# Edits to a minibinder against RlpA

The target is the endolytic peptidoglycan transglycosylase RlpA from Hyphomicrobiales.

Target sequence: MRLVNVAITAVSSIFPLSASFADSEAGYFAKASYYSSGTLTASGERFDQNGFTAASKTLPFGARLKLTNLATGRSIVVRINDRGPFVRGRDLDLARGAADALGMIEAGTATLQVARQ

Starting binder sequence: DEEEEKRRFMDRLREAAEKKGISPSQAERAMRAFSQAFDQEGENGFRAYTRDMLKYIFDEDDIEALLA

Co-folded model of the target and the binder:
Amino acid sequence: MRLVNVAITAVSSIFPLSASFADSEAGYFAKASYYSSGTLTASGERFDQNGFTAASKTLPFGARLKLTNLATGRSIVVRINDRGPFVRGRDLDLARGAADALGMIEAGTATLQVARQ
Amino acid sequence: DEEEEKRRFMDRLREAAEKKGISPSQAERAMRAFSQAFDQEGENGFRAYTRDMLKYIFDEDDIEALLA
Repeated sequence: MRLVNVAITAVSSIFPLSASFADSEAGYFAKASYYSSGTLTASGERFDQNGFTAASKTLPFGARLKLTNLATGRSIVVRINDRGPFVRGRDLDLARGAADALGMIEAGTATLQVARQ
Repeated sequence: DEEEEKRRFMDRLREAAEKKGISPSQAERAMRAFSQAFDQEGENGFRAYTRDMLKYIFDEDDIEALLA
């Protein structure tokens, strides 16, 4: 007889909280472009245009960002190792390999969902 | 003349970027954006670009000199 009320309460407490709200990471949108040339990054590393790295004006070197290109549905993780871009309307500049993995090469730019890892 | 003034601004931007440790490739991208702002908007484009973007590159004294 107590089984009826247990089943009702368990269902209601489980499904609305765990699935929906756990996936709502605090993130923001960033305008991104990419670059394919250079020798050293501002962190002192050799620039590897095929790497999964990015430039940011403000984020600390070594920070890792999950980037999602909503236009393609692709996601990657990049590491900040450079400063910039110093271009109005741009928040991140990706090494070409990261942009390629996100499917943004032809567009040249993309608005990306960003989550600090 | 205007070409010479633009060239002097570009030289100062390059020098400031080197002092701040900005990578050469990111300095070149900043230089192109600055050149476009100057070509399209003249001195107003330079001032707006400096307020928005170059504050991350220049120290305060350099910015004051550029905006003077």

All structures and effects on binding described here are computed predictions, not laboratory measurements.

## Arg7Glu + Thr50Ala

What does Arg7Glu + Thr50Ala do to the starting binder?

Predicted binding is improved, and this variant becomes the current lead. Binder positions 7, in helix 1, and 50, in helix 3, have no stable contact with the target before or after. The contacts therefore do not explain the gain, and neither edit can be credited alone. Both are carried forward.

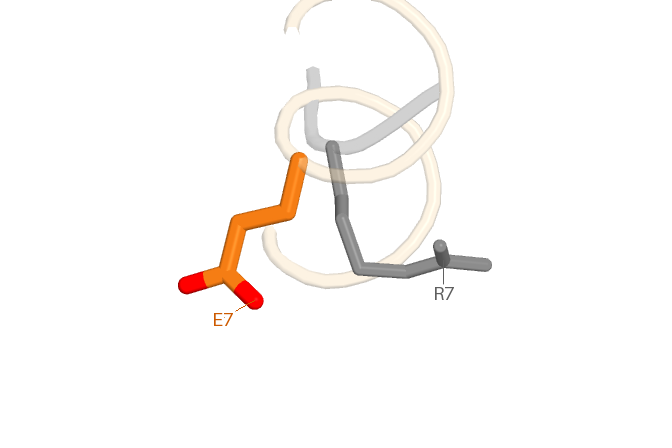
Arg7Glu is shown with the old side chain gray and the new one orange; target residues, blue in close-ups, are too distant to appear. Throughout, dashed lines are the polar contacts of just the one model drawn; only those that persist from model to model count as bonds in the text.

## Arg29Asn + Glu41Asp

How does the current lead respond to Arg29Asn + Glu41Asp, both in helix 2?

The modelled interaction gets much weaker. Binder Arg29 forms a hydrogen bond with target Ser33 and a salt bridge with target Asp93, while binder Glu41 only grazes target Arg88. The variant cannot be placed reliably on the target. Asparagine, short and neutral, probably cannot replace arginine's links, though Glu41Asp may contribute.

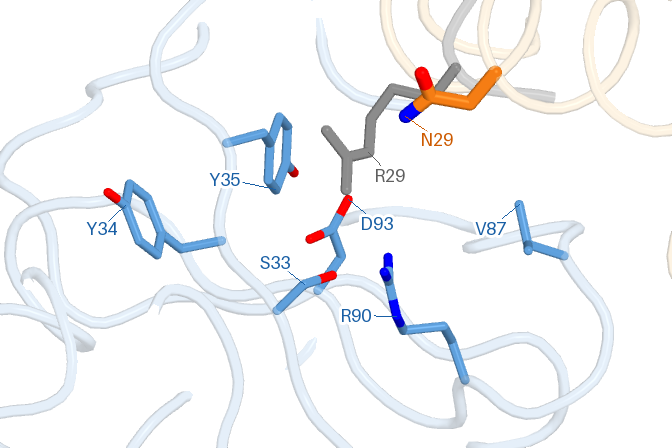
Arg29Asn is shown with target residues including Ser33, Tyr35, Arg90 and Asp93.

## Ile22Asp + Arg29Tyr

What follows from Ile22Asp + Arg29Tyr?

The predicted effect is strongly negative. Ile22, in a binder loop, rests against target Arg83 and Phe86 in the current lead, but the variant has no dependable binding position. Aspartate would bring a charge beside an aromatic ring, and tyrosine cannot keep the salt bridge to target Asp93. Either could account for the loss.

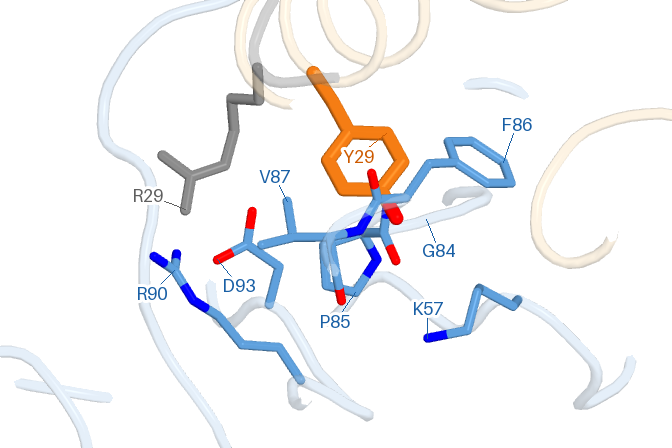
Arg29Tyr is overlaid on the current lead's pose, near target Phe86, Val87, Arg90 and Asp93.

## Asp52Phe + Met53Glu

What happens with Asp52Phe + Met53Glu in helix 3?

Predicted binding is greatly reduced, and the binder's placement becomes uncertain. In the current lead, Asp52 forms a salt bridge with target Arg88, and Met53 lies along target Phe86, Val87 and Arg88. The edits remove a paired charge and add one at a largely nonpolar contact, so both plausibly suit this target loop poorly.

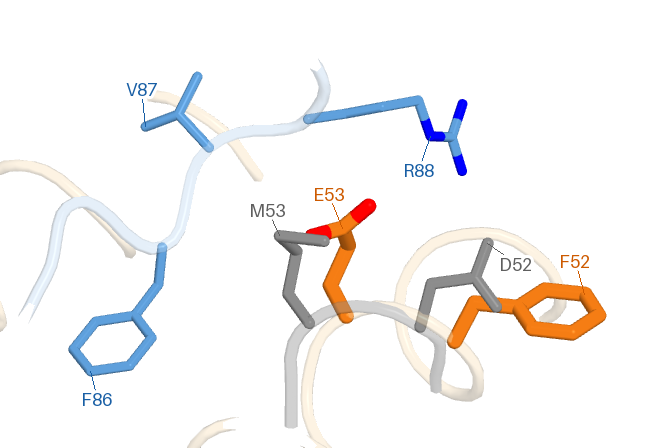
Asp52Phe + Met53Glu is overlaid on the current lead's pose, beside target Phe86, Val87 and Arg88.

## Arg29Tyr + Ala33Ser

What comes of Arg29Tyr + Ala33Ser in helix 2?

This pair has a large negative predicted effect. Binder Ala33 sits against target Val87 and binder Arg29 pairs with target Asp93, whereas the variant finds no clear seat. Serine's hydroxyl may suit valine poorly. Losing arginine's charge is another likely cause, but the two edits cannot be separated.

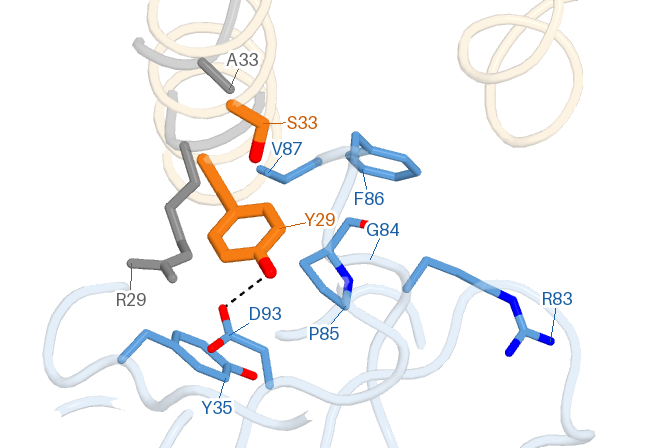
Arg29Tyr + Ala33Ser is shown with target Tyr35, Phe86, Val87 and Asp93.

## Glu41Ile

How does Glu41Ile fare by itself?

It makes the modelled interaction far weaker. Binder Glu41 has only a glancing contact with target Arg88, yet with isoleucine no convincing complex emerges. Losing a negative charge near that arginine may matter, but so slight a contact does not explain so large a drop.

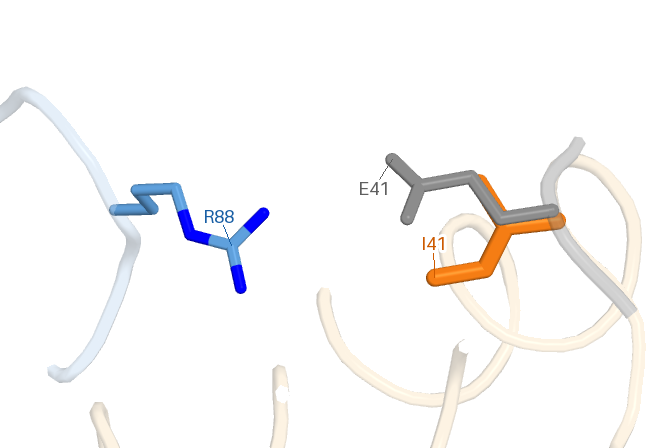
Glu41Ile is overlaid on the current lead's pose, near target Arg88.

## Met53Leu

What is the effect of Met53Leu in helix 3?

Predicted binding is reduced. Leucine keeps methionine's contacts with target Phe86 and Val87 but no longer reaches Arg88, and binder Tyr56 loses touch with target Phe86. Both side chains are nonpolar, so shape probably matters: flexible, unbranched methionine may follow this target loop more closely than branched leucine.

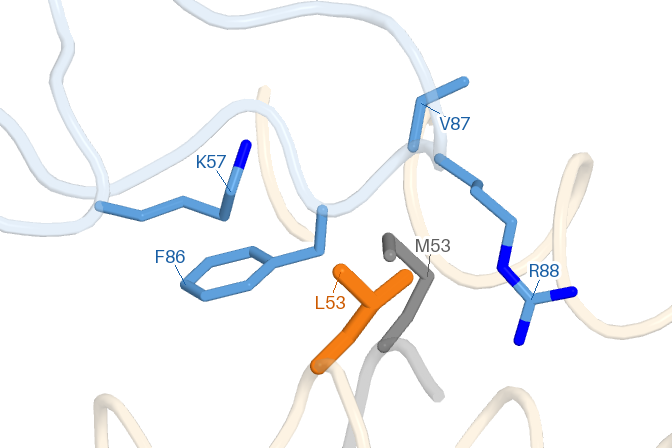
Met53Leu is shown with target Lys57, Phe86, Val87 and Arg88.

## Ser23Glu

How does Ser23Glu, in the loop before helix 2, compare with the current lead?

Its predicted effect is sharply negative. Binder Ser23 nestles against target Thr41 and forms a hydrogen bond with target Asp82. With glutamate, the binder's position is unresolved. A longer, negatively charged side chain would likely crowd this spot and repel the aspartate that serine's hydroxyl complements.

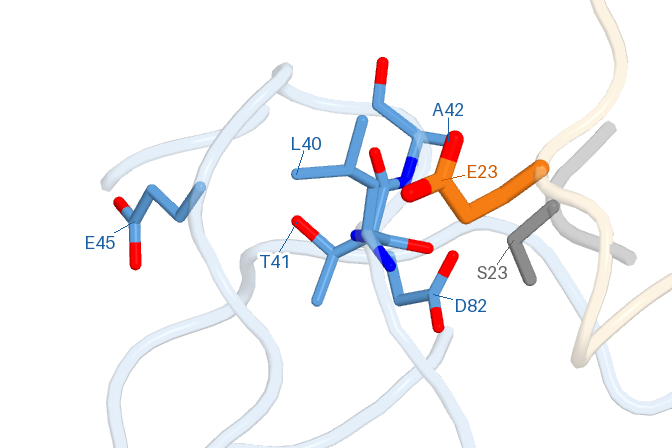
Ser23Glu is overlaid on the current lead's pose, near target Thr41, Glu45 and Asp82.

## Tyr56Glu

What does Tyr56Glu do in helix 3?

The modelled interaction gets considerably weaker. Binder Tyr56 lies against target Lys57, Thr58 and Phe86. Glutamate still meets Lys57 and Thr58 but loses Phe86, and it forms no salt bridge with the lysine. The broad aromatic ring seems to offer more here than a potentially complementary charge.

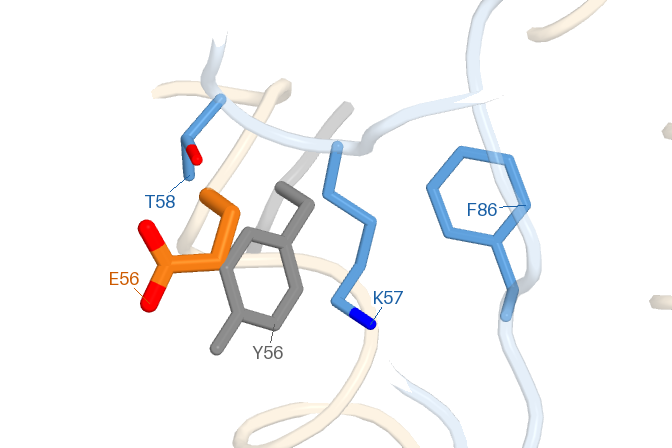
Tyr56Glu is shown beside target Lys57, Thr58 and Phe86.

## Gln26Leu + Arg29Lys

How does Gln26Leu + Arg29Lys turn out?

Predicted binding is heavily reduced, and no trustworthy arrangement of the complex appears. Both original helix 2 residues engage Asp93 on a target strand, Gln26 by a hydrogen bond and Arg29 by a salt bridge. Leucine cannot make that hydrogen bond. Lysine keeps the charge but may be unable to span target Ser33 and Asp93 as arginine does. Either edit could be responsible.

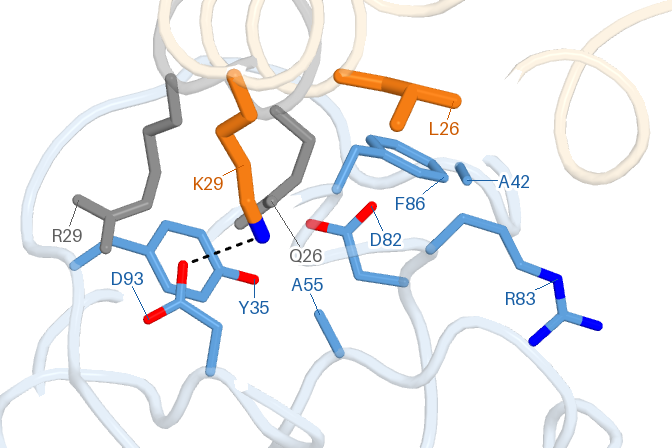
Gln26Leu + Arg29Lys is shown with target Tyr35, Asp82, Phe86 and Asp93.

## Asp62Glu

What follows from Asp62Glu in helix 4?

The modelled interaction gets much stronger. This variant becomes the current lead, carrying Asp62Glu forward with Arg7Glu + Thr50Ala. Neither aspartate nor glutamate at binder position 62 makes lasting contact with the target, so the contacts leave the gain unexplained. Glutamate generally favors helices more than aspartate does and might steady the binder's fold.

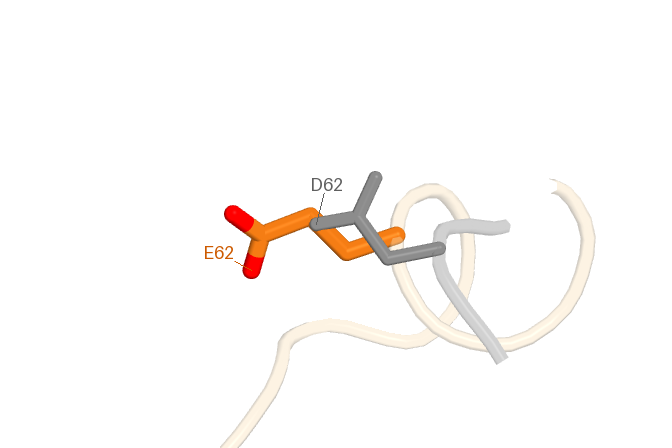
Asp62Glu is shown with no target residue near enough to draw.

## Phe34Trp + Glu41Asp

What happens when helix 2 takes Phe34Trp + Glu41Asp?

The predicted effect is strongly negative. Binder Phe34 only brushes target Phe86, whereas tryptophan forms a hydrogen bond to that residue's backbone. Binder position 41 has no persistent target contact in either the current lead or the variant. The contacts do not account for the loss; tryptophan's bulk or aspartate's poorer fit to a helix might disturb the binder.

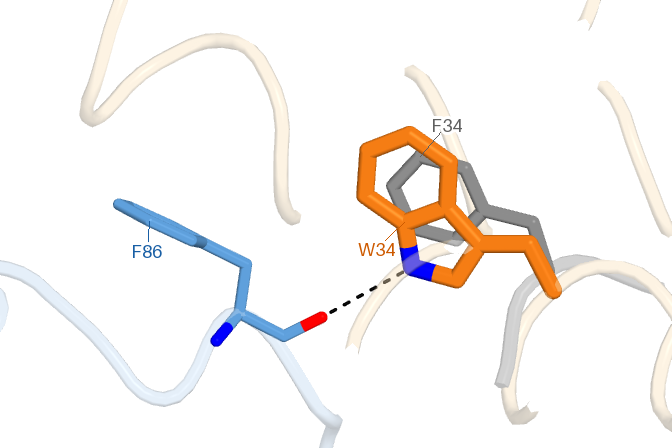
Phe34Trp is shown next to target Phe86.

## Phe34Met

How does the current lead respond to Phe34Met?

Predicted binding is much reduced. Methionine, like phenylalanine, only grazes target Phe86, but the binder shifts. Binder Ile22 leaves target Arg83 and Phe86, and binder Ser23 leaves target Thr41. In exchange, binder Arg29 gains a hydrogen bond to the backbone of target Arg83, and binder Ala33 meets target Phe86. Phe34 may thus help hold the binding surface in shape, a role that could also explain the tryptophan result.

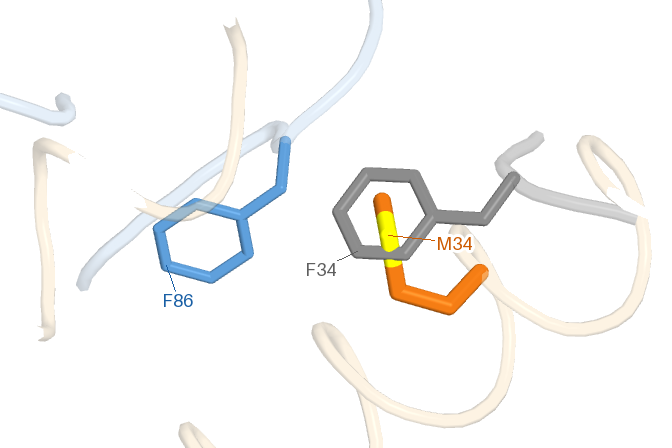
Phe34Met is shown next to target Phe86.

## Met53Glu + Ile57Val

What comes of Met53Glu + Ile57Val in helix 3?

The modelled interaction gets far weaker. Binder Glu53 gains a salt bridge to target Lys57 and still meets Phe86, but loses methionine's contact with Val87. Binder Val57 touches target Phe86 as isoleucine does. Elsewhere, binder Ser25 gains target Tyr35, while binder Ile22 and Tyr56 lose target Arg83 and Phe86, respectively. The added charge pair apparently cannot offset the lost packing, though neither edit is isolated.

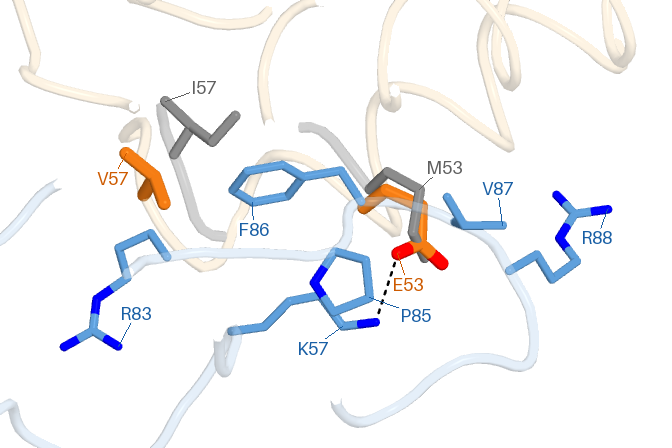
Met53Glu + Ile57Val is shown with target Lys57, Arg83, Phe86 and Val87.

## Gln26Ile

What is the effect of Gln26Ile?

Predicted binding is sharply reduced. Binder Gln26 forms a hydrogen bond with target Asp93, and with isoleucine the binder cannot be positioned with any certainty. A nonpolar side chain would deprive that aspartate of a partner, a reading that also fits the earlier variant containing Gln26Leu.

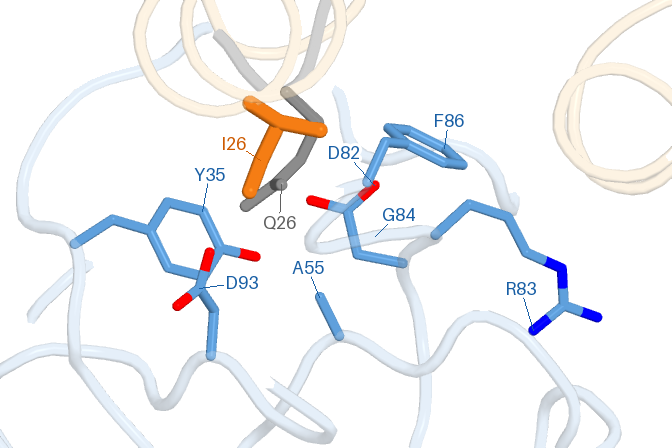
Gln26Ile is shown with target Tyr35, Ala55, Asp82 and Asp93.

## Ser25Leu

How does Ser25Leu fare in helix 2?

It has a large negative predicted effect. Binder Ser25 forms a hydrogen bond to the backbone of target Ser37. Leucine instead leans on target Tyr35, and binder Arg29 loses its own contact with that ring. The new nonpolar contact seems a poor trade for a small, well-placed hydroxyl.

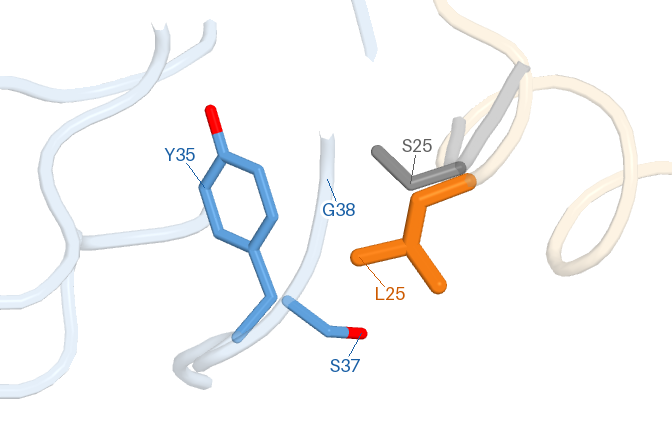
Ser25Leu is shown beside target Tyr35, Ser37 and Gly38.

## Ser25Gln + Ala30Met

What does Ser25Gln + Ala30Met do to the current lead?

The modelled interaction gets much weaker, with no settled binding position. In helix 2 of the current lead, Ser25 bonds to the backbone of target Ser37 and Ala30 sits against target Phe86. Both replacements are larger, so either might keep the helix from approaching the target closely.

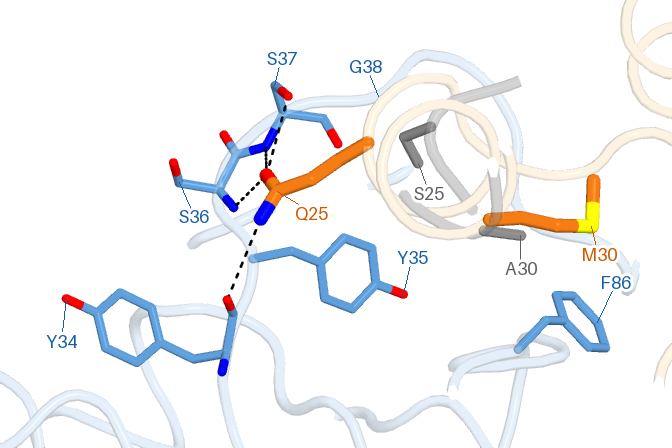
Ser25Gln + Ala30Met is shown with target Tyr35, Ser37 and Phe86.

## Met53Gln + Tyr56Asp

How does Met53Gln + Tyr56Asp turn out?

Predicted binding is greatly reduced. Binder Gln53 keeps methionine's contacts with target Phe86 and Val87 and adds a hydrogen bond to the Val87 backbone. Binder Asp56 retains only target Thr58, giving up Lys57 and Phe86. Binder Ile22, Arg29 and Ala33 also lose their links to target Arg83, Ser33 and Val87, respectively. Removing the ring is a plausible cause, as with Tyr56Glu, but glutamine may contribute.

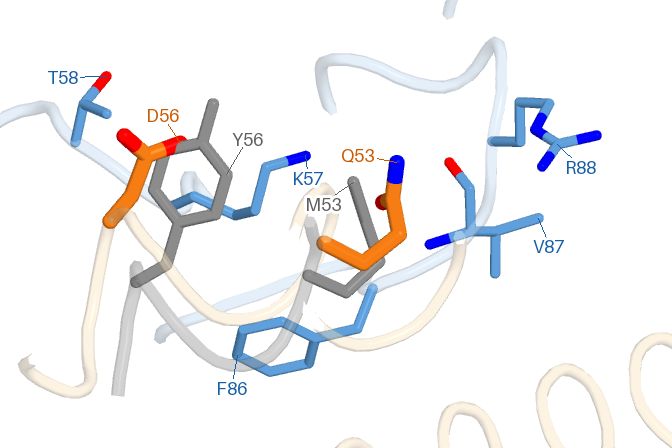
Met53Gln + Tyr56Asp is shown with target Lys57, Thr58, Phe86 and Val87.

## The final design

The best variant overall is Arg7Glu + Thr50Ala + Asp62Glu. Its predicted binding is greatly improved over the starting binder, and its interface is modelled with confidence, although none of its edited residues stays in contact with the target.

Final binder sequence: DEEEEKERFMDRLREAAEKKGISPSQAERAMRAFSQAFDQEGENGFRAYARDMLKYIFDEDEIEALLA

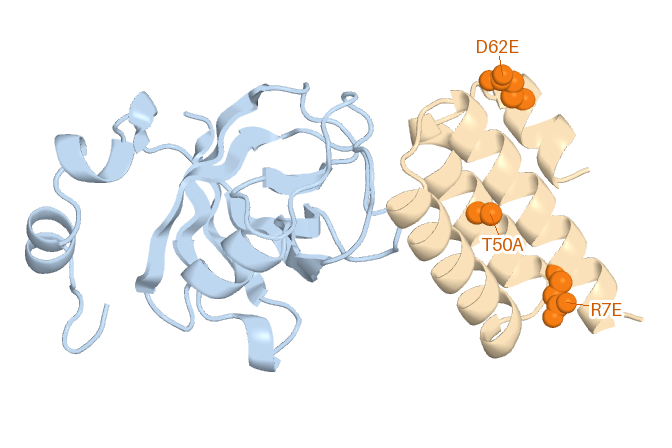
The final complex is shown with the target pale blue, the binder pale orange and the side chains of Arg7Glu + Thr50Ala + Asp62Glu as orange spheres.

## What this target wants from a binder

The predictions favor nonpolar and aromatic side chains around target Phe86 and Val87. Binder Ile22, Ala30, Met53, Tyr56 and Ile57 surround the phenylalanine, while binder Ala33 and Met53 meet the valine. Methionine is preferred to leucine at 53, tyrosine to an acid at 56, and phenylalanine to methionine at 34. Binder Tyr49, untested here, rests on target Arg88 and bonds to its backbone.

Beside this patch, the predictions favor specific polar partners: small serines at binder positions 23 and 25 for target Asp82 and the Ser37 backbone, glutamine at 26 for target Asp93, and arginine at 29 for target Asp93 and Ser33. Evidence for binder positions 22, 29, 30, 33, 52 and 57 comes only from paired edits and is less certain.

They disfavor acids in the nonpolar patch, larger residues in place of the serines, nonpolar residues at 26, and isoleucine in place of binder Glu41. An added hydrogen bond or salt bridge does not by itself signal better predicted binding. What they favor is keeping these interface residues, with glutamate at binder position 62 and the Glu7 and Ala50 pair outside the contact surface.